Interviewer: How does a small protein grip helices whose exposed hydrocarbon lies among charged and polar side chains? That is the problem at this site on the flagellar basal-body rod protein FlgC, from an unclassified Desulfotomaculum.

The target sequence is: MSLNFMSFKISESGLAAEKMRLNLIAANLANINTSRTSAGGPYKRKAPVFEEKFQLKKDNNGNYKIEDAGVKVSSVWEDQSPPRLAYEPNNPEADQQGIVAYPNINAANEMIDLITASRAYEANLMTLEAAKTMDQKALELSK

The starting design, a helical minibinder of 84 residues, is: NAEFRATMRGLGRAERQISDQIRQQYRDGEITEEERDALLDLVPAGFALLSAMVDIIINGASEDGIPQLLADLRDALDRYRRSR

This is the structural model for those sequences.
């Protein structure tokens, strides 16, 4: 992996990050009307929080430099925006006033995030596949 | 895979619920006919892409259809933005 190690490493971290983003988008859409969770109250929209990964590398002069090594998901953020309130007195989850709280999730906004995450995932996958192809051809030429 | 099947059923229910809400918003006068039609194209395009991505991630399915699904979703989103 020496010829393309850094590209391969960055592409793997990007895949994991966008996979998590896709998983959270799916969860948000599947729970768009979930008024009560096991934690109590309505489902809250979730999004990943990313951190840049850095590493120290020694240059030809023996000095250390900080270099970007990709991204990782550091935590899952929950949206604390007020829930969407609906008057549904016959719903078992309604309060004393007949009000049910639903997640404040906008389906069109989730579709925007879905486009972004899917494009990023596909791009990282194509980069990883290209790096693997180049390594295979280098091995064949060395025979 | 029970988790995959449960996820797909949940996404199917969500798609139907969102589409029904859009139709009700139109009947209530909250959105125009053009907005309703654009949203009813947008939601299925989004769920089609999402389902395909989940299939790739969980089952290793082919990515061959992803560029067209992305194009379809982007086109639907553009139509929705124009309908506002």
């Amino acid at each position: 992996m020496s010829l393309n190690f850094m590209s391969f490493k960055i592409s793997e971290s990007g895949l994991a990050a966008e996979k998590m983003r896709l998983n959270l988008i799916a969860a948000n859409l599947a729970n768009i009307n979930t008024s009560r969770t096991s934690a109590g109250g309505p489902y809250k929209r979730k999004a990943p929080v990313f951190e840049e990964k850095f590493q120290l590398k020694k240059d030809n002069n023996g000095n250390y430099k900080i270099e970007d090594a990709g991204v990782k998901v550091s935590s899952v953020w929950e949206d604390q925006s007020p829930p969407r309130l609906a008057y549904e007195p016959n719903n078992p989850e309604a309060d004393q006033q007949g009000i049910v709280a639903y997640p404040n999730i906008n389906a069109a906004n989730e579709m925007i995030d879905l486009i972004t995450a899917s494009r990023a995932y596909e791009a990282n996958l194509m980069t990883l596949e290209a790096a693997k192809t180049m390594d295979q051809k280098a091995l064949e030429l060395s025979k | 895979n029970a988790e995959f099947r449960a996820t797909m059923r949940g996404l199917g229910r969500a798609e139907r619920q969102i589409s029904d809400q859009i139709r009700q918003q139109y009947r209530d006068g909250e959105i125009t006919e053009e907005e309703r039609d654009a949203l009813l194209d947008l939601v299925p395009a989004g769920f089609a892409l999402l389902s395909a991505m989940v299939d790739i991630i969980i089952n290793g399915a082919s990515e061959d259809g992803i560029p067209q699904l992305l194009a379809d979703l982007r086109d639907a989103l553009d139509r929705y933005r124009r309908s506002r």

Designer: It has to bury nonpolar surface without stranding polar groups away from water. Every structure and every effect on binding here is computed by a predictive model, and none is measured.

Interviewer: What happens with the binder substitutions A14W, L42I and M53L?

Designer: The mutant is predicted to bind far worse. In the starting design, our baseline, A14 meets target A30, L42 meets target A108 and M111, and M53 lies against target L22, S118 and Y121. The model cannot place the mutant reliably, so crowding by tryptophan is only one possible cause.

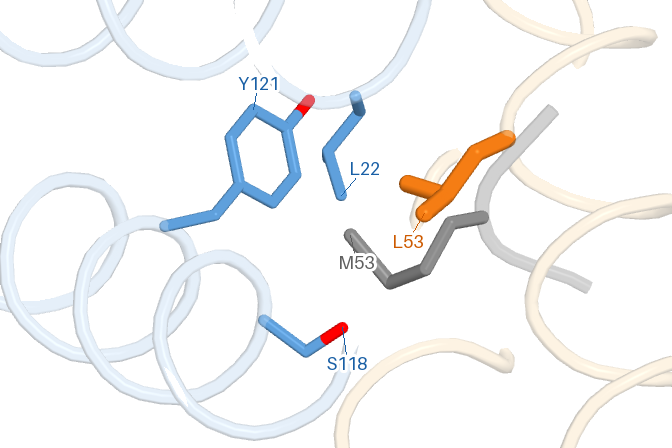
Binder M53L beside target L22, S118 and Y121, with the old side chain gray, the new one orange and target residues blue. Throughout, dashed lines are the polar contacts of just the one model drawn; only those that persist from model to model count as bonds in the text.

Interviewer: And I18Y with Y80M and R81W?

Designer: This scores far below the baseline. Originally, I18 on the first helix covers target L29 and I32, while on the third, Y80 rests on target A108 and R81 grazes target I112. No dependable arrangement emerges for the mutant, and the three effects cannot be separated.

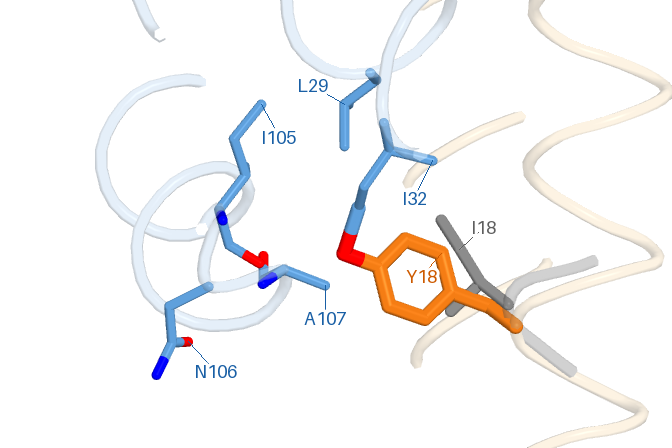
Binder I18Y with target L29, I32 and A107.

Interviewer: What about L11V and F47Y?

Designer: The modelled interaction gets much weaker. V11 actually makes fuller contact than leucine did, reaching target A26, L29 and A30. On the second helix, however, F47 sat against target L29 and M111, and Y47 finds no lasting partner. Its added hydroxyl may be unwelcome on that nonpolar patch.

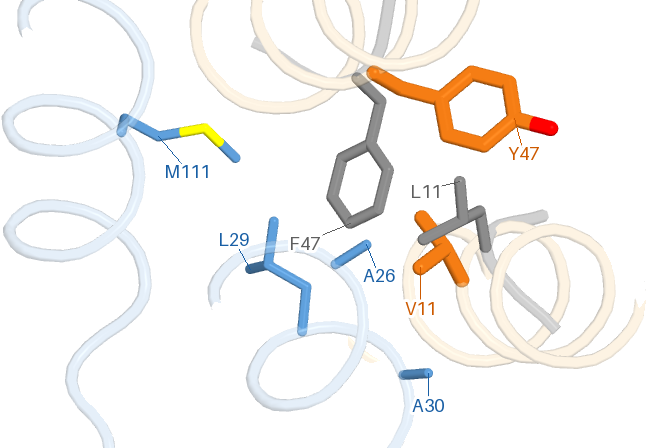
Binder F47Y and L11V near target A26, L29, A30 and M111.

Interviewer: Suppose F47Y comes with L42F instead?

Designer: Predicted binding is again far worse. F42 keeps leucine's partners, and Y47 now retains the ring's contacts and hydrogen bonds to the backbone of target L29. Binder L11 and L50 gain contacts, but packing on target S118 and Y121 thins. Both mutants cast suspicion on tyrosine, though neither isolates it.

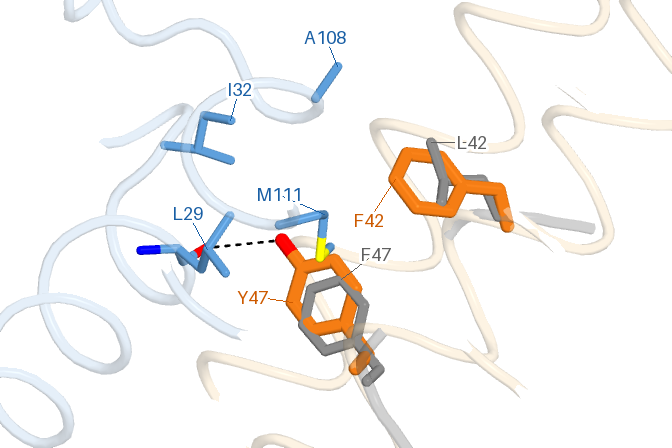
Binder F47Y and L42F with target L29, I32, A108 and M111.

Interviewer: How do L11N, I57L and E63N fare?

Designer: They score below the baseline. L57 meets target K19 and Y121 just as isoleucine did. In the binder's loop, N63 removes a negative charge near target E129 but loosens the contact with target L125. N11 loses leucine's light touch on target A26. Lost packing may outweigh the relief from repulsion.

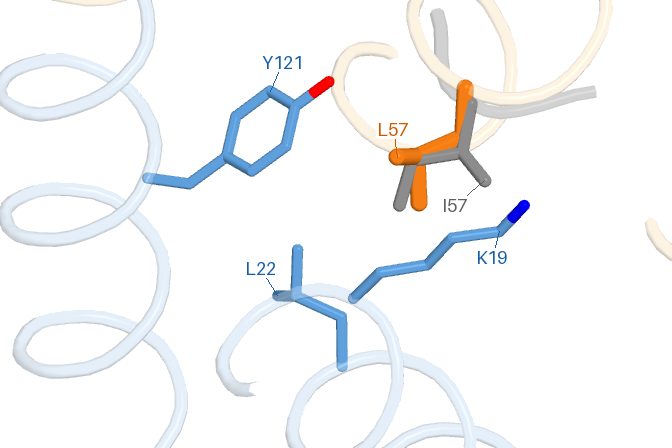
Binder I57L beside target K19, L22 and Y121.

Interviewer: What do R13E and E63I do?

Designer: This mutant is predicted to bind more tightly, and it becomes the baseline. Binder position 13 has no regular contact with either side chain. I63 lies against target L125, as glutamate did, without bringing a like charge near target E129. Keeping the packing while removing the repulsion plausibly helps, although R13E could contribute.

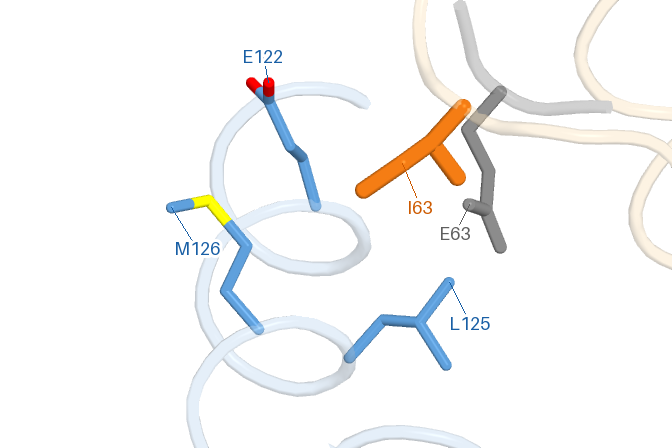
Binder E63I with target E122, L125 and M126.

Interviewer: And L42M with V43L?

Designer: The pair scores about level with the baseline and is not kept. M42 takes over leucine's contacts with target A108 and M111, while position 43 still only skims target M111. Flexible methionine seems an adequate stand-in here.

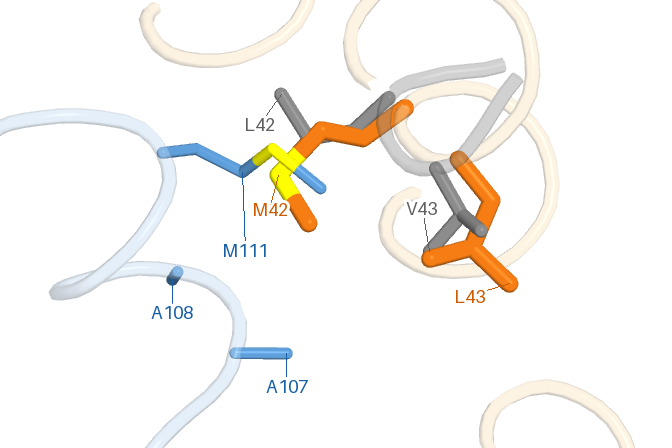
Binder L42M and V43L near target A107, A108 and M111.

Interviewer: What comes of G46W and I66K?

Designer: By the model, this mutant is much less likely to bind. G46, on the second helix, lies just within reach of target M111 and L114, and I66, on the third, brushes target E122. The mutant has no trustworthy placement. A large ring probably cannot fit where glycine allows a close approach, though the lysine may matter too.

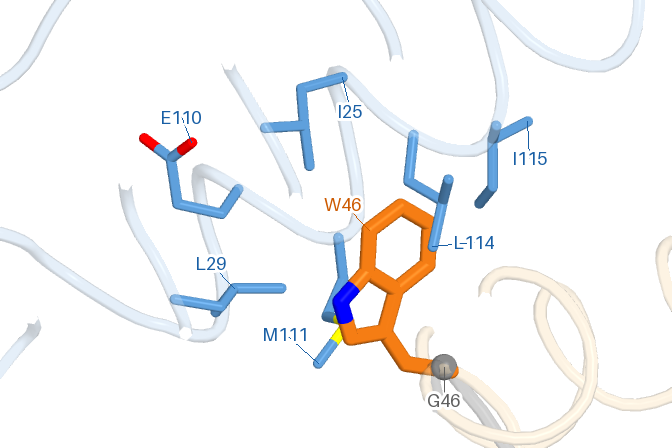
Binder G46W, laid onto the earlier design's pose, among target I25, L29, M111 and L114.

Interviewer: How about L42F and M53F?

Designer: The modelled interaction gets weaker. Both rings keep the old partners, F53 lying against target L22, S118 and Y121. Elsewhere, I18 gains target A107, but L49 loses target S118 and I57 loses target Y121. In this setting, the rigid rings may disturb their neighbours' fit.

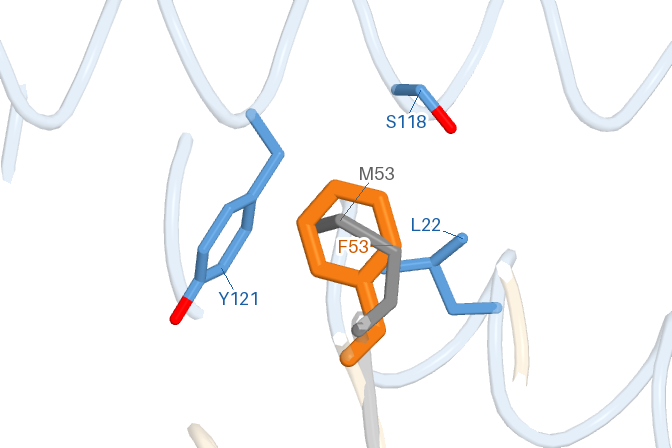
Binder M53F beside target L22, S118 and Y121.

Interviewer: And L42I with V43A?

Designer: That scores far below the baseline. I42 holds target M111 but lets go of target A108, while A43 stays as marginal as valine. Binder L77 gains target M111 and L73 loses target L114. Isoleucine branches nearer the backbone than leucine and may fit less well, but these modest changes hardly explain so large a drop.

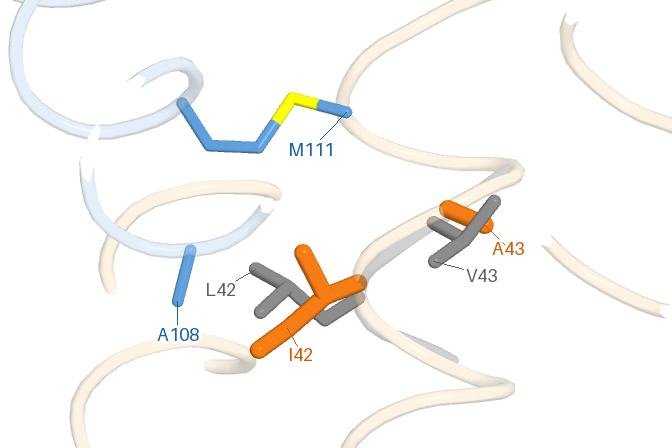
Binder L42I and V43A with target A108 and M111.

Interviewer: What is the prediction for L50K, L73I and Y80H?

Designer: The mutant is expected to bind far more weakly. In the baseline, L50 sits against target A26 and L114, L73 against target M111, L114 and I115, and Y80 against target A108. The model finds no convincing complex afterwards. Burying lysine's charge among hydrocarbons is a likely cost, though it is not tested alone.

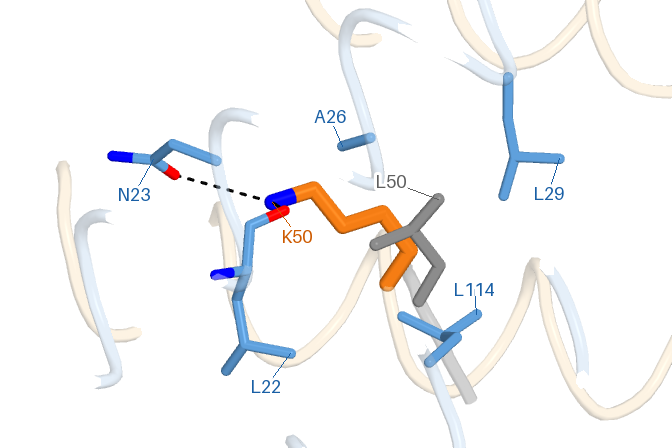
Binder L50K among target L22, A26, L29 and L114.

Interviewer: What about M53F, I57A and I63E?

Designer: The modelled interaction gets stronger, and all three enter the baseline. The binder shifts on the target. F53 keeps target L22 and Y121 and trades target S118 for K19. A57 gives up target K19 and Y121, and the restored E63 leaves target L125 to form a salt bridge with K19. Binder L11 settles onto target L29 and A30, while L42 leaves target A108.

Interviewer: Why might F53 and E63 behave differently now?

Designer: Perhaps the small alanine makes room for the ring, and the shift gives glutamate an oppositely charged partner. That is an inference, and the credit belongs to the combination.

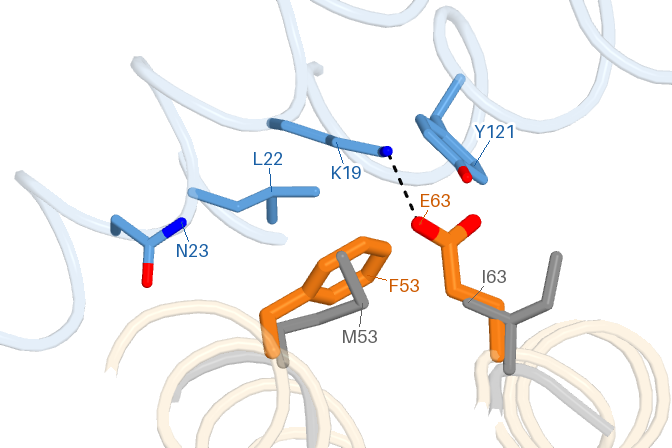
Binder M53F and I63E near target K19, L22, N23 and Y121, with the old binder laid onto the new pose.

Interviewer: How do L49Y, F53E and I66L compare?

Designer: They score far below the new baseline. Y49 turns a glancing contact into packing on target L114 and S118, with a hydrogen bond to the serine, and E53 pairs with target K19. Yet the ring's cover of target L22 and Y121 is gone, position 66 loses that tyrosine too, and the binder moves, dislodging its L11. The new polar bonds apparently cannot repay the lost burial.

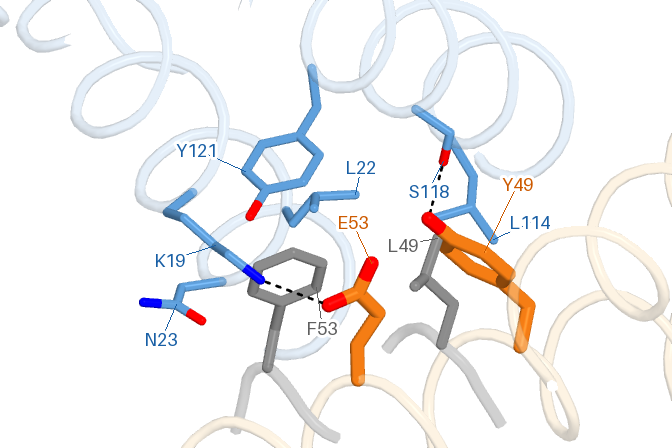
Binder F53E and L49Y with target K19, L22, L114, S118 and Y121.

Interviewer: And T7I with L11E?

Designer: Binding is predicted to be much worse. T7 only grazed target A30, and I7 makes no lasting contact. L11 covered target A26, L29 and A30, whereas E11 comes away as the binder shifts. That patch offers a carboxylate no compensating charge, which probably accounts for much of the loss.

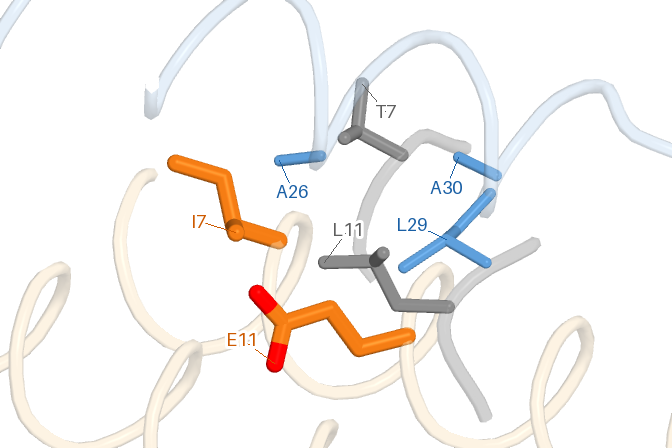
Binder L11E and T7I near target A26, L29 and A30.

Interviewer: What follows from F53L and V54L?

Designer: The mutant is less likely to bind, by the model. L53 keeps target L22 and Y121 but exchanges target K19 for S118, and position 54 remains peripheral. The binder moves, drawing L11 and A14 off target L29. The aromatic ring may help hold the baseline's arrangement.

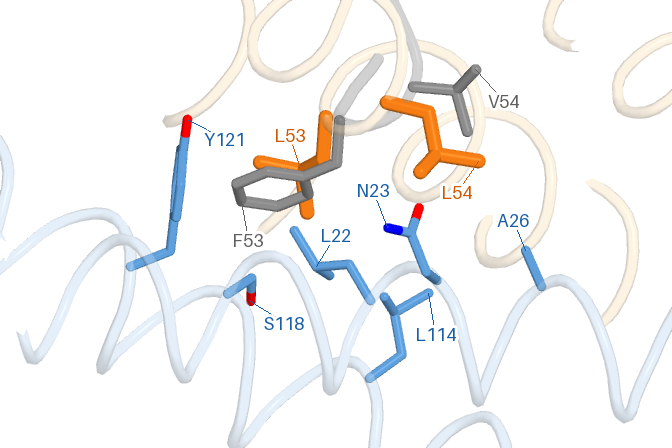
Binder F53L and V54L near target L22, N23, A26, S118 and Y121, with the old binder laid onto the new pose.

Interviewer: What about V54I and R74A?

Designer: This one is predicted to bind more weakly. R74, on the third helix, formed a salt bridge with target E122, whereas alanine merely skims target I115 and R119. I54 loses valine's faint contacts with target N23 and A26, and binder L11 lifts off its patch as the complex rearranges. The missing bridge is a reasonable explanation, though V54I may share responsibility.

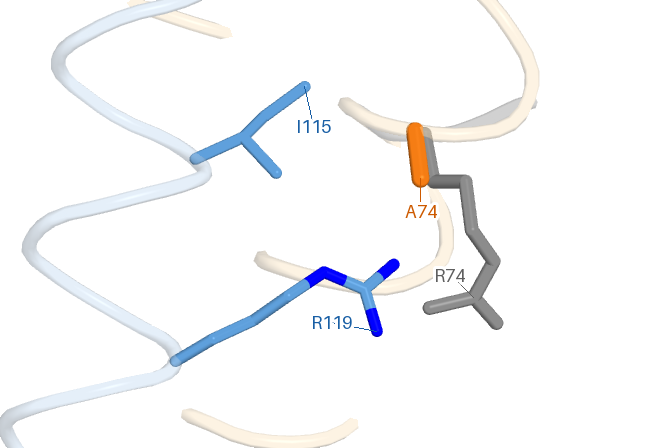
Binder R74A beside target I115 and R119, with the old binder laid onto the new pose.

Interviewer: And I31V with L73V?

Designer: The modelled interaction is essentially unchanged, so the baseline stays. Binder position 31 is in a loop without stable target contact. L73, well packed before the baseline shifted, now only brushes target S118, as does valine, which may be why trimming it is tolerated.

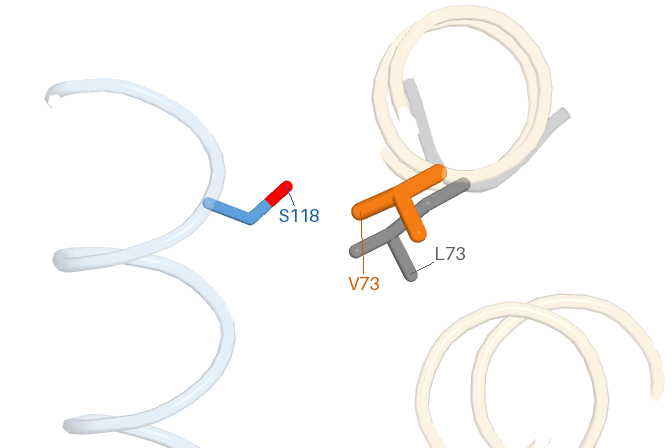
Binder L73V beside target S118.

Interviewer: Which design comes out best overall?

Designer: The one carrying R13E, M53F and I57A, with position 63 back at its original glutamate. It is predicted to bind far better than the starting design, and the model is confident of its interface.

Its sequence is: NAEFRATMRGLGEAERQISDQIRQQYRDGEITEEERDALLDLVPAGFALLSAFVDIAINGASEDGIPQLLADLRDALDRYRRSR

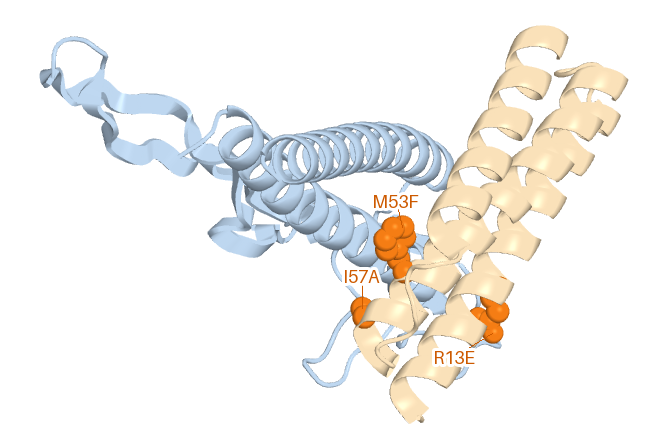
The whole final complex, with the target pale blue, the binder pale orange and side chains that differ from the start as orange spheres.

Interviewer: So what does this target want from a binder?

Designer: The predictions favor a broad nonpolar face. On the first helix, L11 and A14 cover the target's A26, L29 and A30 patch, and I18 meets target A107 and M111. On the second, F47 lies against target L29 and M111, L50 against target L22, I25, A26 and L114, and F53, accompanied by a small A57, against target K19, L22 and Y121. On the third, aliphatic I66, L70 and L77 follow the target helix from E122 to I115. Polar partners complete the face, with E63 pairing with target K19, R74 with target E122, and Q17 hydrogen bonding to target N33.

The predictions argue against charge at binder positions 11, 50 and 53, tyrosine at 47 and great bulk at 46, although each warning comes from combined substitutions. They favor new hydrogen bonds and salt bridges only where the surrounding hydrophobic fit survives.